# Minibinder design against a Roseobacteraceae PqqD family protein

The target is a PqqD family protein from Roseobacteraceae.

Target sequence: MARLLRQNEWLDVRQLEGQIFLIDEEGGRIHHLNETASALWRLLDTPATRKEVVAEFRFLFPEEDPVRLKSAIKGLLRDLVETGILKKSERQPPD

Starting binder sequence: SIKELEKLLEKVKEALAEIFGEGAEFNLYSFDFRGKFSEEEARKKLKRDARAWMKFLREYAEEKKVDEEAEEEMEELEKELEELQ

A model of the two together, with the target as the first chain:
């Protein structure tokens, strides 16, 4: 069973110039996601597993090296979870 | 130049920190599958990022109803950004 990743709902979201700014006033932080990182953020409007996110990006960028793409996506997802931009849900068994 | 754009981006973040509050942290998240871009491509990306940050600063400052001094500072930053190629 894999945990679902979801957006941190406490962040104030601003979209500007095709990019996303996330405001965490309580934590005193502002995060900027460039266009590619913003695309990943928007994918998680529906919670998803890491494998699902990688699969979607491989579909969207079929000409990119799949090993490099997977590594980059996993690294970004880890960073976003560690900073509180994304959250892990409780594990749920499949229905 | 890239260094001038980076310095300008830092000034924009400093102006934002004065409005946002003491201890503000600013994080930039980007990733790129291809690795390194040409210097021209990198400069254009950085200028686009700086424009996004400047627009964010302007909108956030308006929401917080900043005073005339802060408004003048933002106008100077916007002029500097426009003058950089």
């Amino acid at each position: 069973m894999a945990r679902l990743l979801r957006q941190n709902e406490w962040l104030d979201v601003r979209q500007l110039e095709g990019q996303i700014f996330l405001i965490d006033e309580e934590g005193g932080r502002i995060h900027h996601l460039n266009e590619t990182a913003s695309a990943l953020w928007r994918l998680l409007d529906t919670p998803a597993t890491r494998k699902e996110v990688v699969a979607e990006f491989r579909f969207l960028f079929p000409e990119e090296d799949p090993v490099r793409l997977k590594s980059a996506i996993k690294g970004l997802l880890r960073d976003l979870v560690e900073t509180g931009i994304l959250k892990k849900s409780e594990r749920q068994p499949p229905d | 130049s890239i260094k001038e754009l980076e310095k300008l981006l830092e000034k924009v973040k400093e102006a934002l920190a004065e409005i946002f509050g003491e201890g503000a942290e600013f994080n930039l998240y980007s990733f790129d599958f291809r690795g390194k871009f040409s210097e021209e491509e990198a400069r254009k990306k950085l200028k686009r990022d700086a424009r996004a940050w400047m627009k964010f600063l302007r909108e956030y400052a308006e929401e917080k109803k900043v005073d005339e001094e802060a408004e003048e500072e933002m106008e100077e930053l916007e002029k500097e950004l426009e003058e950089l190629q």

All structures are computed, and each effect comes from comparing predicted interfaces rather than from measurement.

Step 1. F31L with F33P gives a predicted gain, and the pair becomes the running best. In the binder's loop, L31 fills the same largely nonpolar pocket as the phenylalanine (target T36, A37, F57, A72, I73 and L76) and adds a backbone hydrogen bond to target N34. P33 stays against target F61 and L69, trading E64 for T36. A smaller pocket residue and a stiffer loop may seat better, though their contributions cannot be separated.

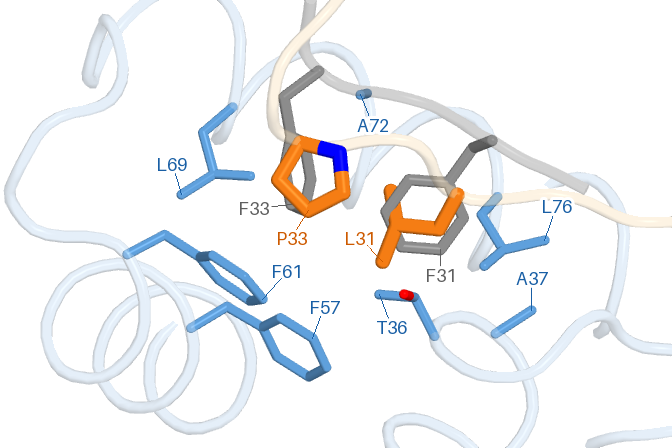
F31L and F33P near target T36, F57, F61 and L76, with old side chains gray, new ones orange and target residues blue. Only one of the repeated predictions is pictured each time, with dashes for its possible hydrogen bonds; the description keeps to bonds found in a majority of the models.

Step 2. R34D with F56W brings a large predicted loss. Before the change, loop residue R34 lies against target E64, and F56, in the binder's second helix, covers target R14, L16, F21, I23 and I30. The variant cannot be placed reliably, so its contacts are unknown. Aspartate may be repelled by the glutamate, or tryptophan may be too bulky.

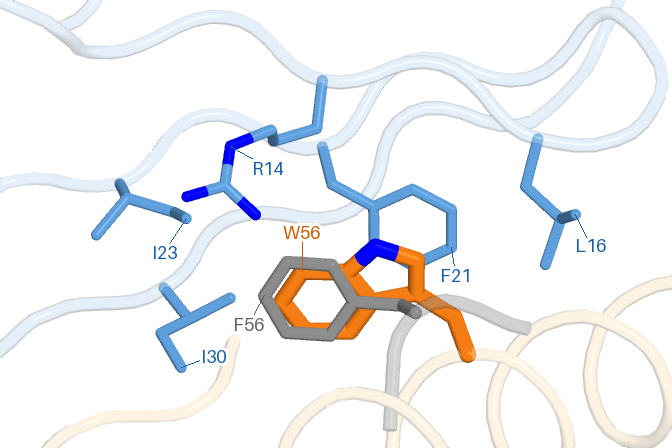
F56W with target R14, L16, F21, I23 and I30.

Step 3. Combining L31V and W53F leads to a large predicted loss. Valine only grazes target N34, T36 and A72, suggesting that it is too short for the pocket leucine fills. In the second helix, F53 retains the tryptophan's contacts with target F21, I30 and H32. The emptied pocket is the more visible change, but either mutation could contribute.

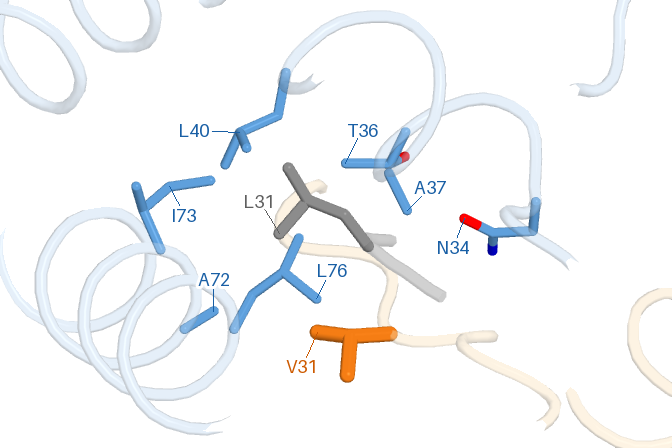
L31V with target N34, T36, A72, I73 and L76.

Step 4. W53Y with A70L is a predicted loss. Tyrosine still meets target F21 and H32 but no longer reaches I30, so the broader tryptophan ring probably covers this patch better. Binder position 70, in the third helix, has no lasting target contact as either residue, although an indirect effect is possible.

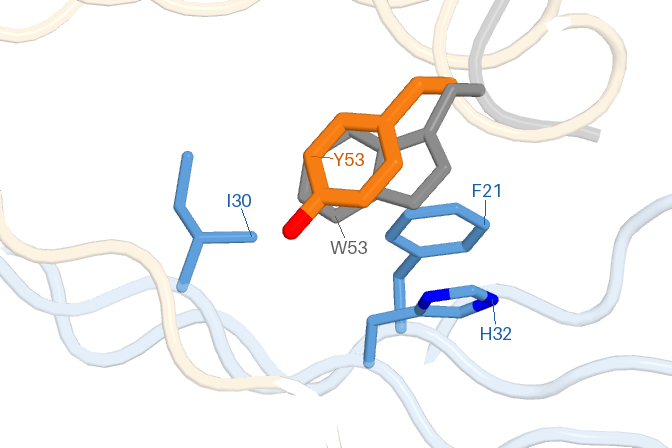
W53Y with target F21, I30 and H32.

Step 5. D32E, R34Q, E59K and E63L together produce a large predicted loss. In the loop, E32 preserves the hydrogen bond to target N34, while Q34 only brushes target E64 and R68, and binder P33 leaves target L69. In the second helix, K59 settles against target L16, but L63 gives up the salt bridge to target R14. Losing that charge pair and loosening the loop are both plausible costs.

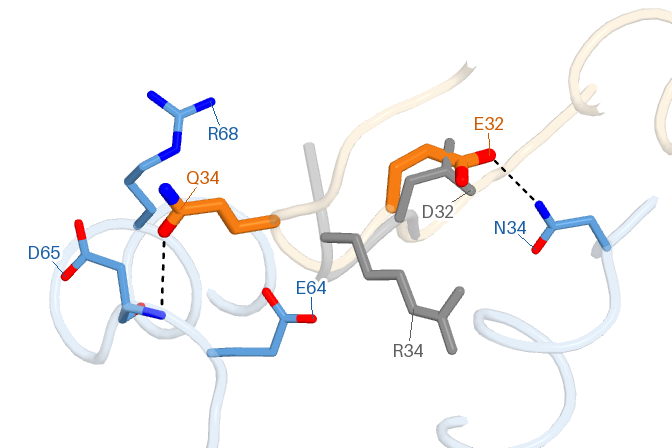
R34Q and D32E with target N34, E64, D65 and R68.

Step 6. The set A24Y, Y29W, L31V and R34K shows a large predicted loss. Loop residue Y24 gains contact with target G28, R29 and I30, and K34 stays beside target E64. On the binder's strand, W29 keeps the tyrosine's neighbors but drops its hydrogen bond to target T83. V31 loses target F57 and the backbone bond to N34, again hinting that valine underfills the pocket.

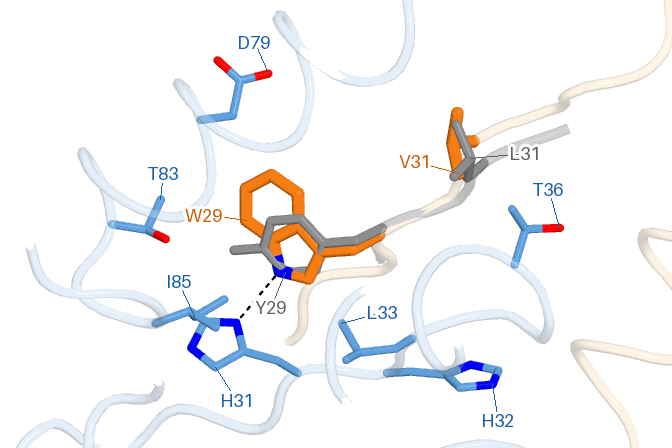
Y29W and L31V with target H31, L33, T36, T83 and I85.

Step 7. A24V with R34K yields a predicted gain and becomes the running best. Where alanine only skims target G28, valine rests on target R29 and I30, probably adding useful nonpolar contact beside the strand. K34 exchanges contact with target E64 for a backbone hydrogen bond to R68. The gain comes despite binder L16 and W53 both losing target I30.

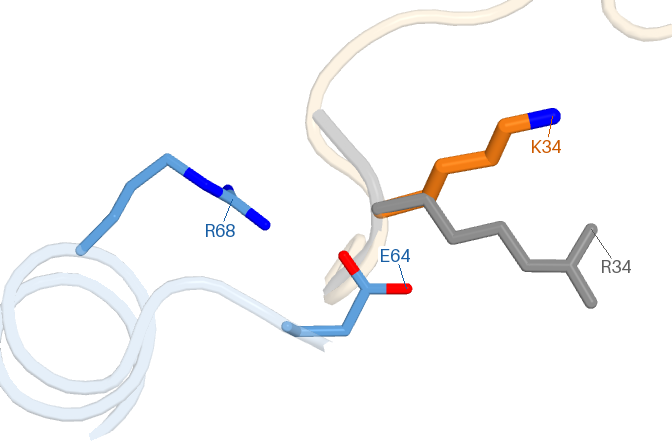
R34K with target E64 and R68.

Step 8. L28Q with G35P leaves the prediction essentially unchanged, and the running best stays. On the strand, Q28 makes fuller contact with target H32 than leucine does, and in the loop P35 sits closer against target R68 than glycine. These extra contacts bring no evident benefit.

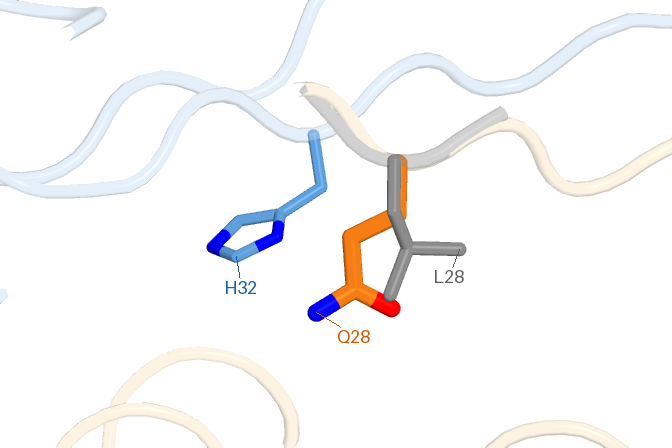
L28Q beside target H32.

Step 9. A large predicted loss follows E25N with Y29N. Binder Y29 normally lies across target H31, L33, L76, D79, L80 and I85, with its backbone paired to H32 and N34. Asparagine keeps only a faint contact with target N34. Further along the strand, N25 loses its backbone bond to target G28, and binder N27 its bond to I30. Removing the aromatic anchor may loosen the whole strand.

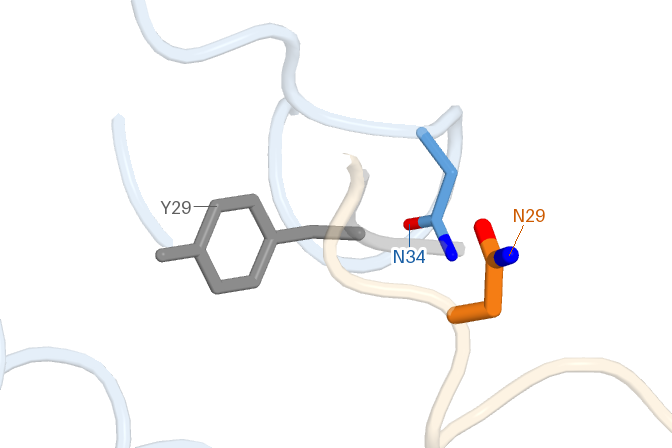
Y29N near target N34, with the old binder laid onto the new pose.

Step 10. Y29N with K34P registers a predicted loss. This time N29 keeps its backbone pairing with target H32 and N34, but of the nonpolar patch it covers only L33 and L80. P34 touches target R68 without the lysine's backbone hydrogen bond, and binder P33 leaves target T36 and F61. Pairing alone apparently cannot make up for a smaller side chain and a shifted loop.

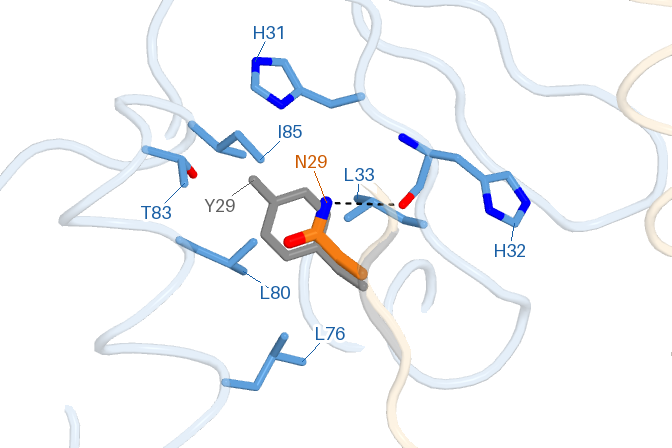
Y29N with target H31, H32, L33, L76 and L80.

Step 11. Y29E with L31F comes out as a large predicted loss. E29 hardly contacts the target, as might be expected of a charge facing a nonpolar patch that is bordered by target D79. F31 reaches only target A72, I73 and L76, and the strand loses backbone bonds to target G28 and I30. Since phenylalanine fills this pocket in the starting design, glutamate is the likelier cause.

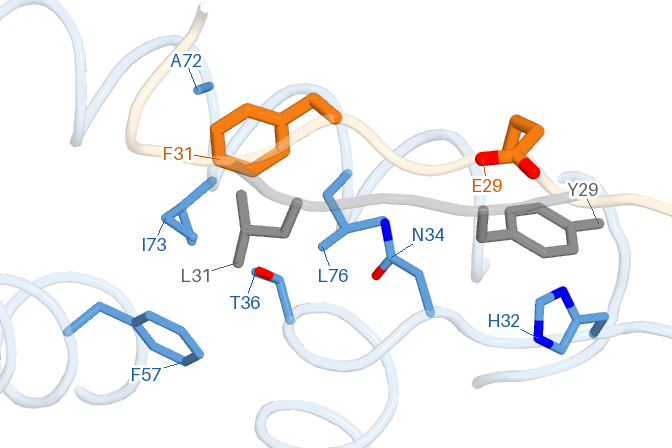
L31F and Y29E with target N34, F57, A72, I73 and L76.

Step 12. Pairing S30M with W53F results in a large predicted loss. M30, just past the strand, contacts target N34 as serine does. F53 has only a weak hold on target F21 and H32, and binder F20 comes away from target E25, G28 and I30. A smaller ring at binder position 53 again looks unfavorable, though it is not tested alone.

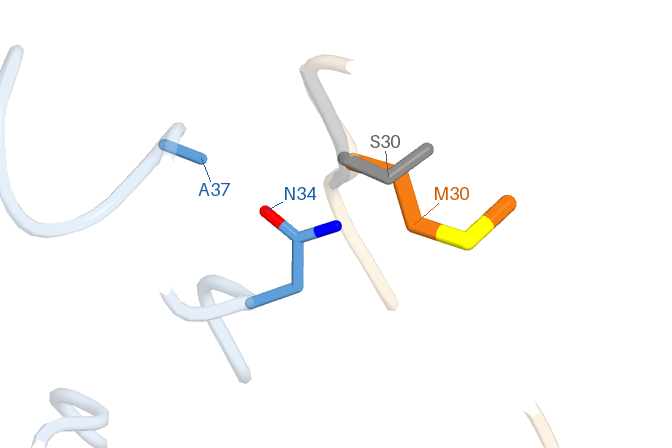
S30M with target N34 and A37.

Step 13. F26R with R51M amounts to a predicted loss. The strand's F26 rests on target I30, which arginine scarcely reaches, and binder N27 loses its hydrogen bond to target H31. In the second helix, M51 largely gives up the arginine's contact with target E17. Both mutations plausibly worsen the match, placing a charge by a nonpolar residue and removing one near an acid.

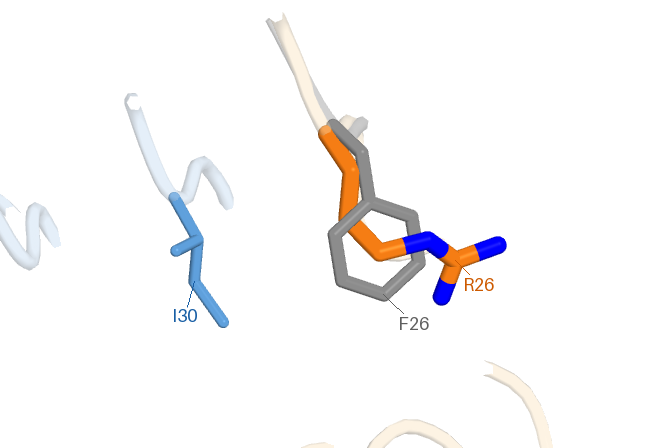
F26R beside target I30.

Step 14. F20L with S30M causes a large predicted loss. In the first helix, F20 spans target E25, G28 and I30, whereas leucine reaches only I30. M30 again stays against target N34, and a new hydrogen bond from binder W53 to target H32 does not compensate. Reduced coverage may be responsible, but S30M also appears in step 12 and could carry its own cost.

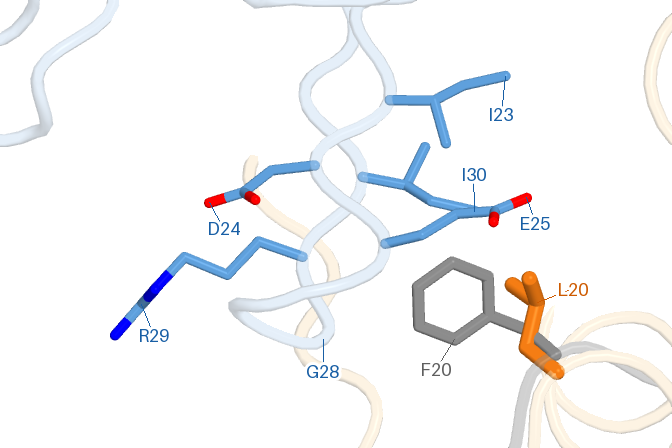
F20L with target I23, E25, G28 and I30.

Step 15. L28D, Y29F, K55A and K64R deliver a predicted gain and form the new running best. On the strand, D28 hydrogen-bonds to target H32, which leucine only skims. F29 keeps the tyrosine's packing and backbone pairing without its hydrogen bonds to target H31 and T83, suggesting that the ring matters more than the hydroxyl. In the second helix, A55 trades a salt bridge with target E17 for contact with L16, while R64 maintains the bridge to target E25. No single mutation can be credited.

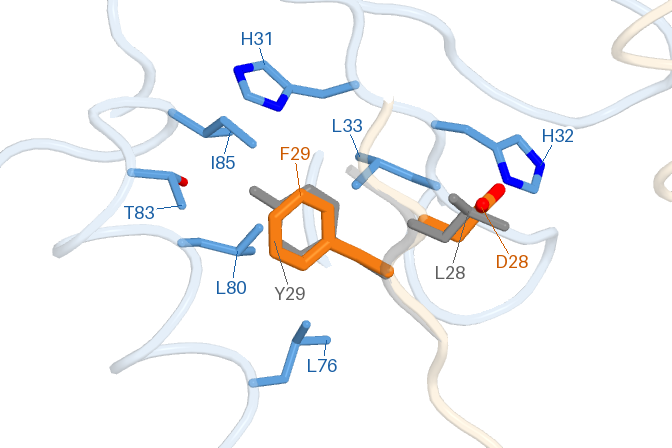
Y29F and L28D with target H31, H32, L33, L76 and T83.

Step 16. D49N, R51E, F56W and Y60D, all in the second helix, give a large predicted loss. N49 drops the hydrogen bond to target Q19, E51 loses a slight contact with target E17, and W56 no longer meets target L16. D60 abandons the tyrosine's contact with target I23 and its hydrogen bond to E25. The new acids may also be repelled by those target glutamates.

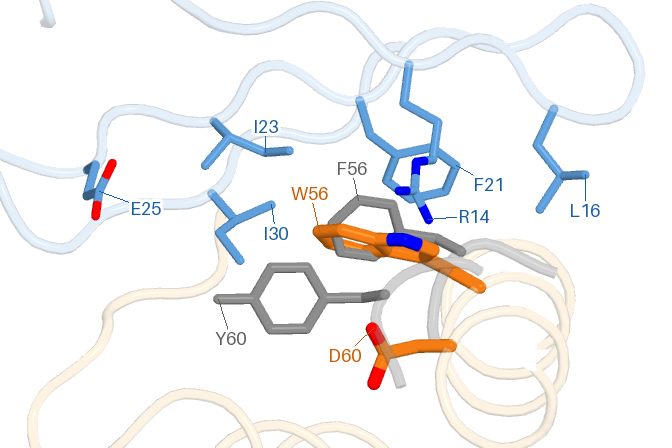
F56W and Y60D with target R14, L16, F21, I23 and E25.

The best design overall is that of step 15, which also carries the mutations of steps 1 and 7. It shows a large predicted gain over the start, and its interface is modelled with confidence.

Final binder sequence: SIKELEKLLEKVKEALAEIFGEGVEFNDFSLDPKGKFSEEEARKKLKRDARAWMAFLREYAEERKVDEEAEEEMEELEKELEELQ

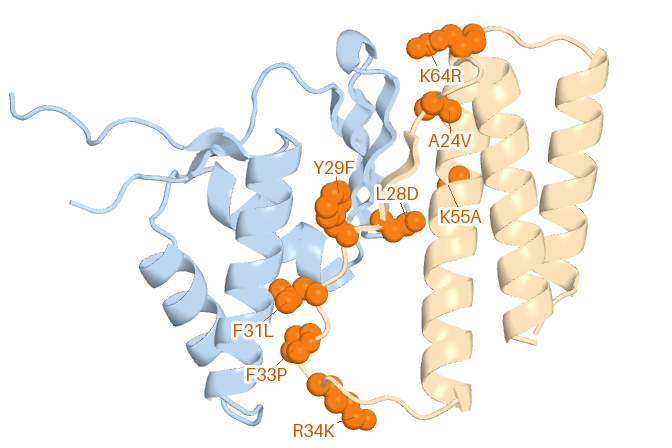
The final complex, with the target pale blue, the binder pale orange and side chains that differ from the start as orange spheres.

The predictions favor a binder strand, residues 25 to 29, whose backbone pairs with target G28, I30, H32 and N34. Binder position 29 suits phenylalanine or tyrosine, covering target L33, L76, L80 and I85. Position 31 suits leucine, in the pocket around target F57, I73 and L76, with P33 nearby against target F61. On the other side of the strand, binder F20, V24, F26, W53 and F56 cover the nonpolar surface around target F21, I23 and I30.

At the rim, the favored designs offer complementary polar groups: binder E63 to target R14, R48 to target E35, D49 to target Q19, and Y60 and a basic residue at 64 to target E25. The predictions argue against asparagine or glutamate at binder position 29, valine at 31, smaller rings at 53, tryptophan at 56 and methionine at 30. Because every step combines mutations, these preferences remain inferences.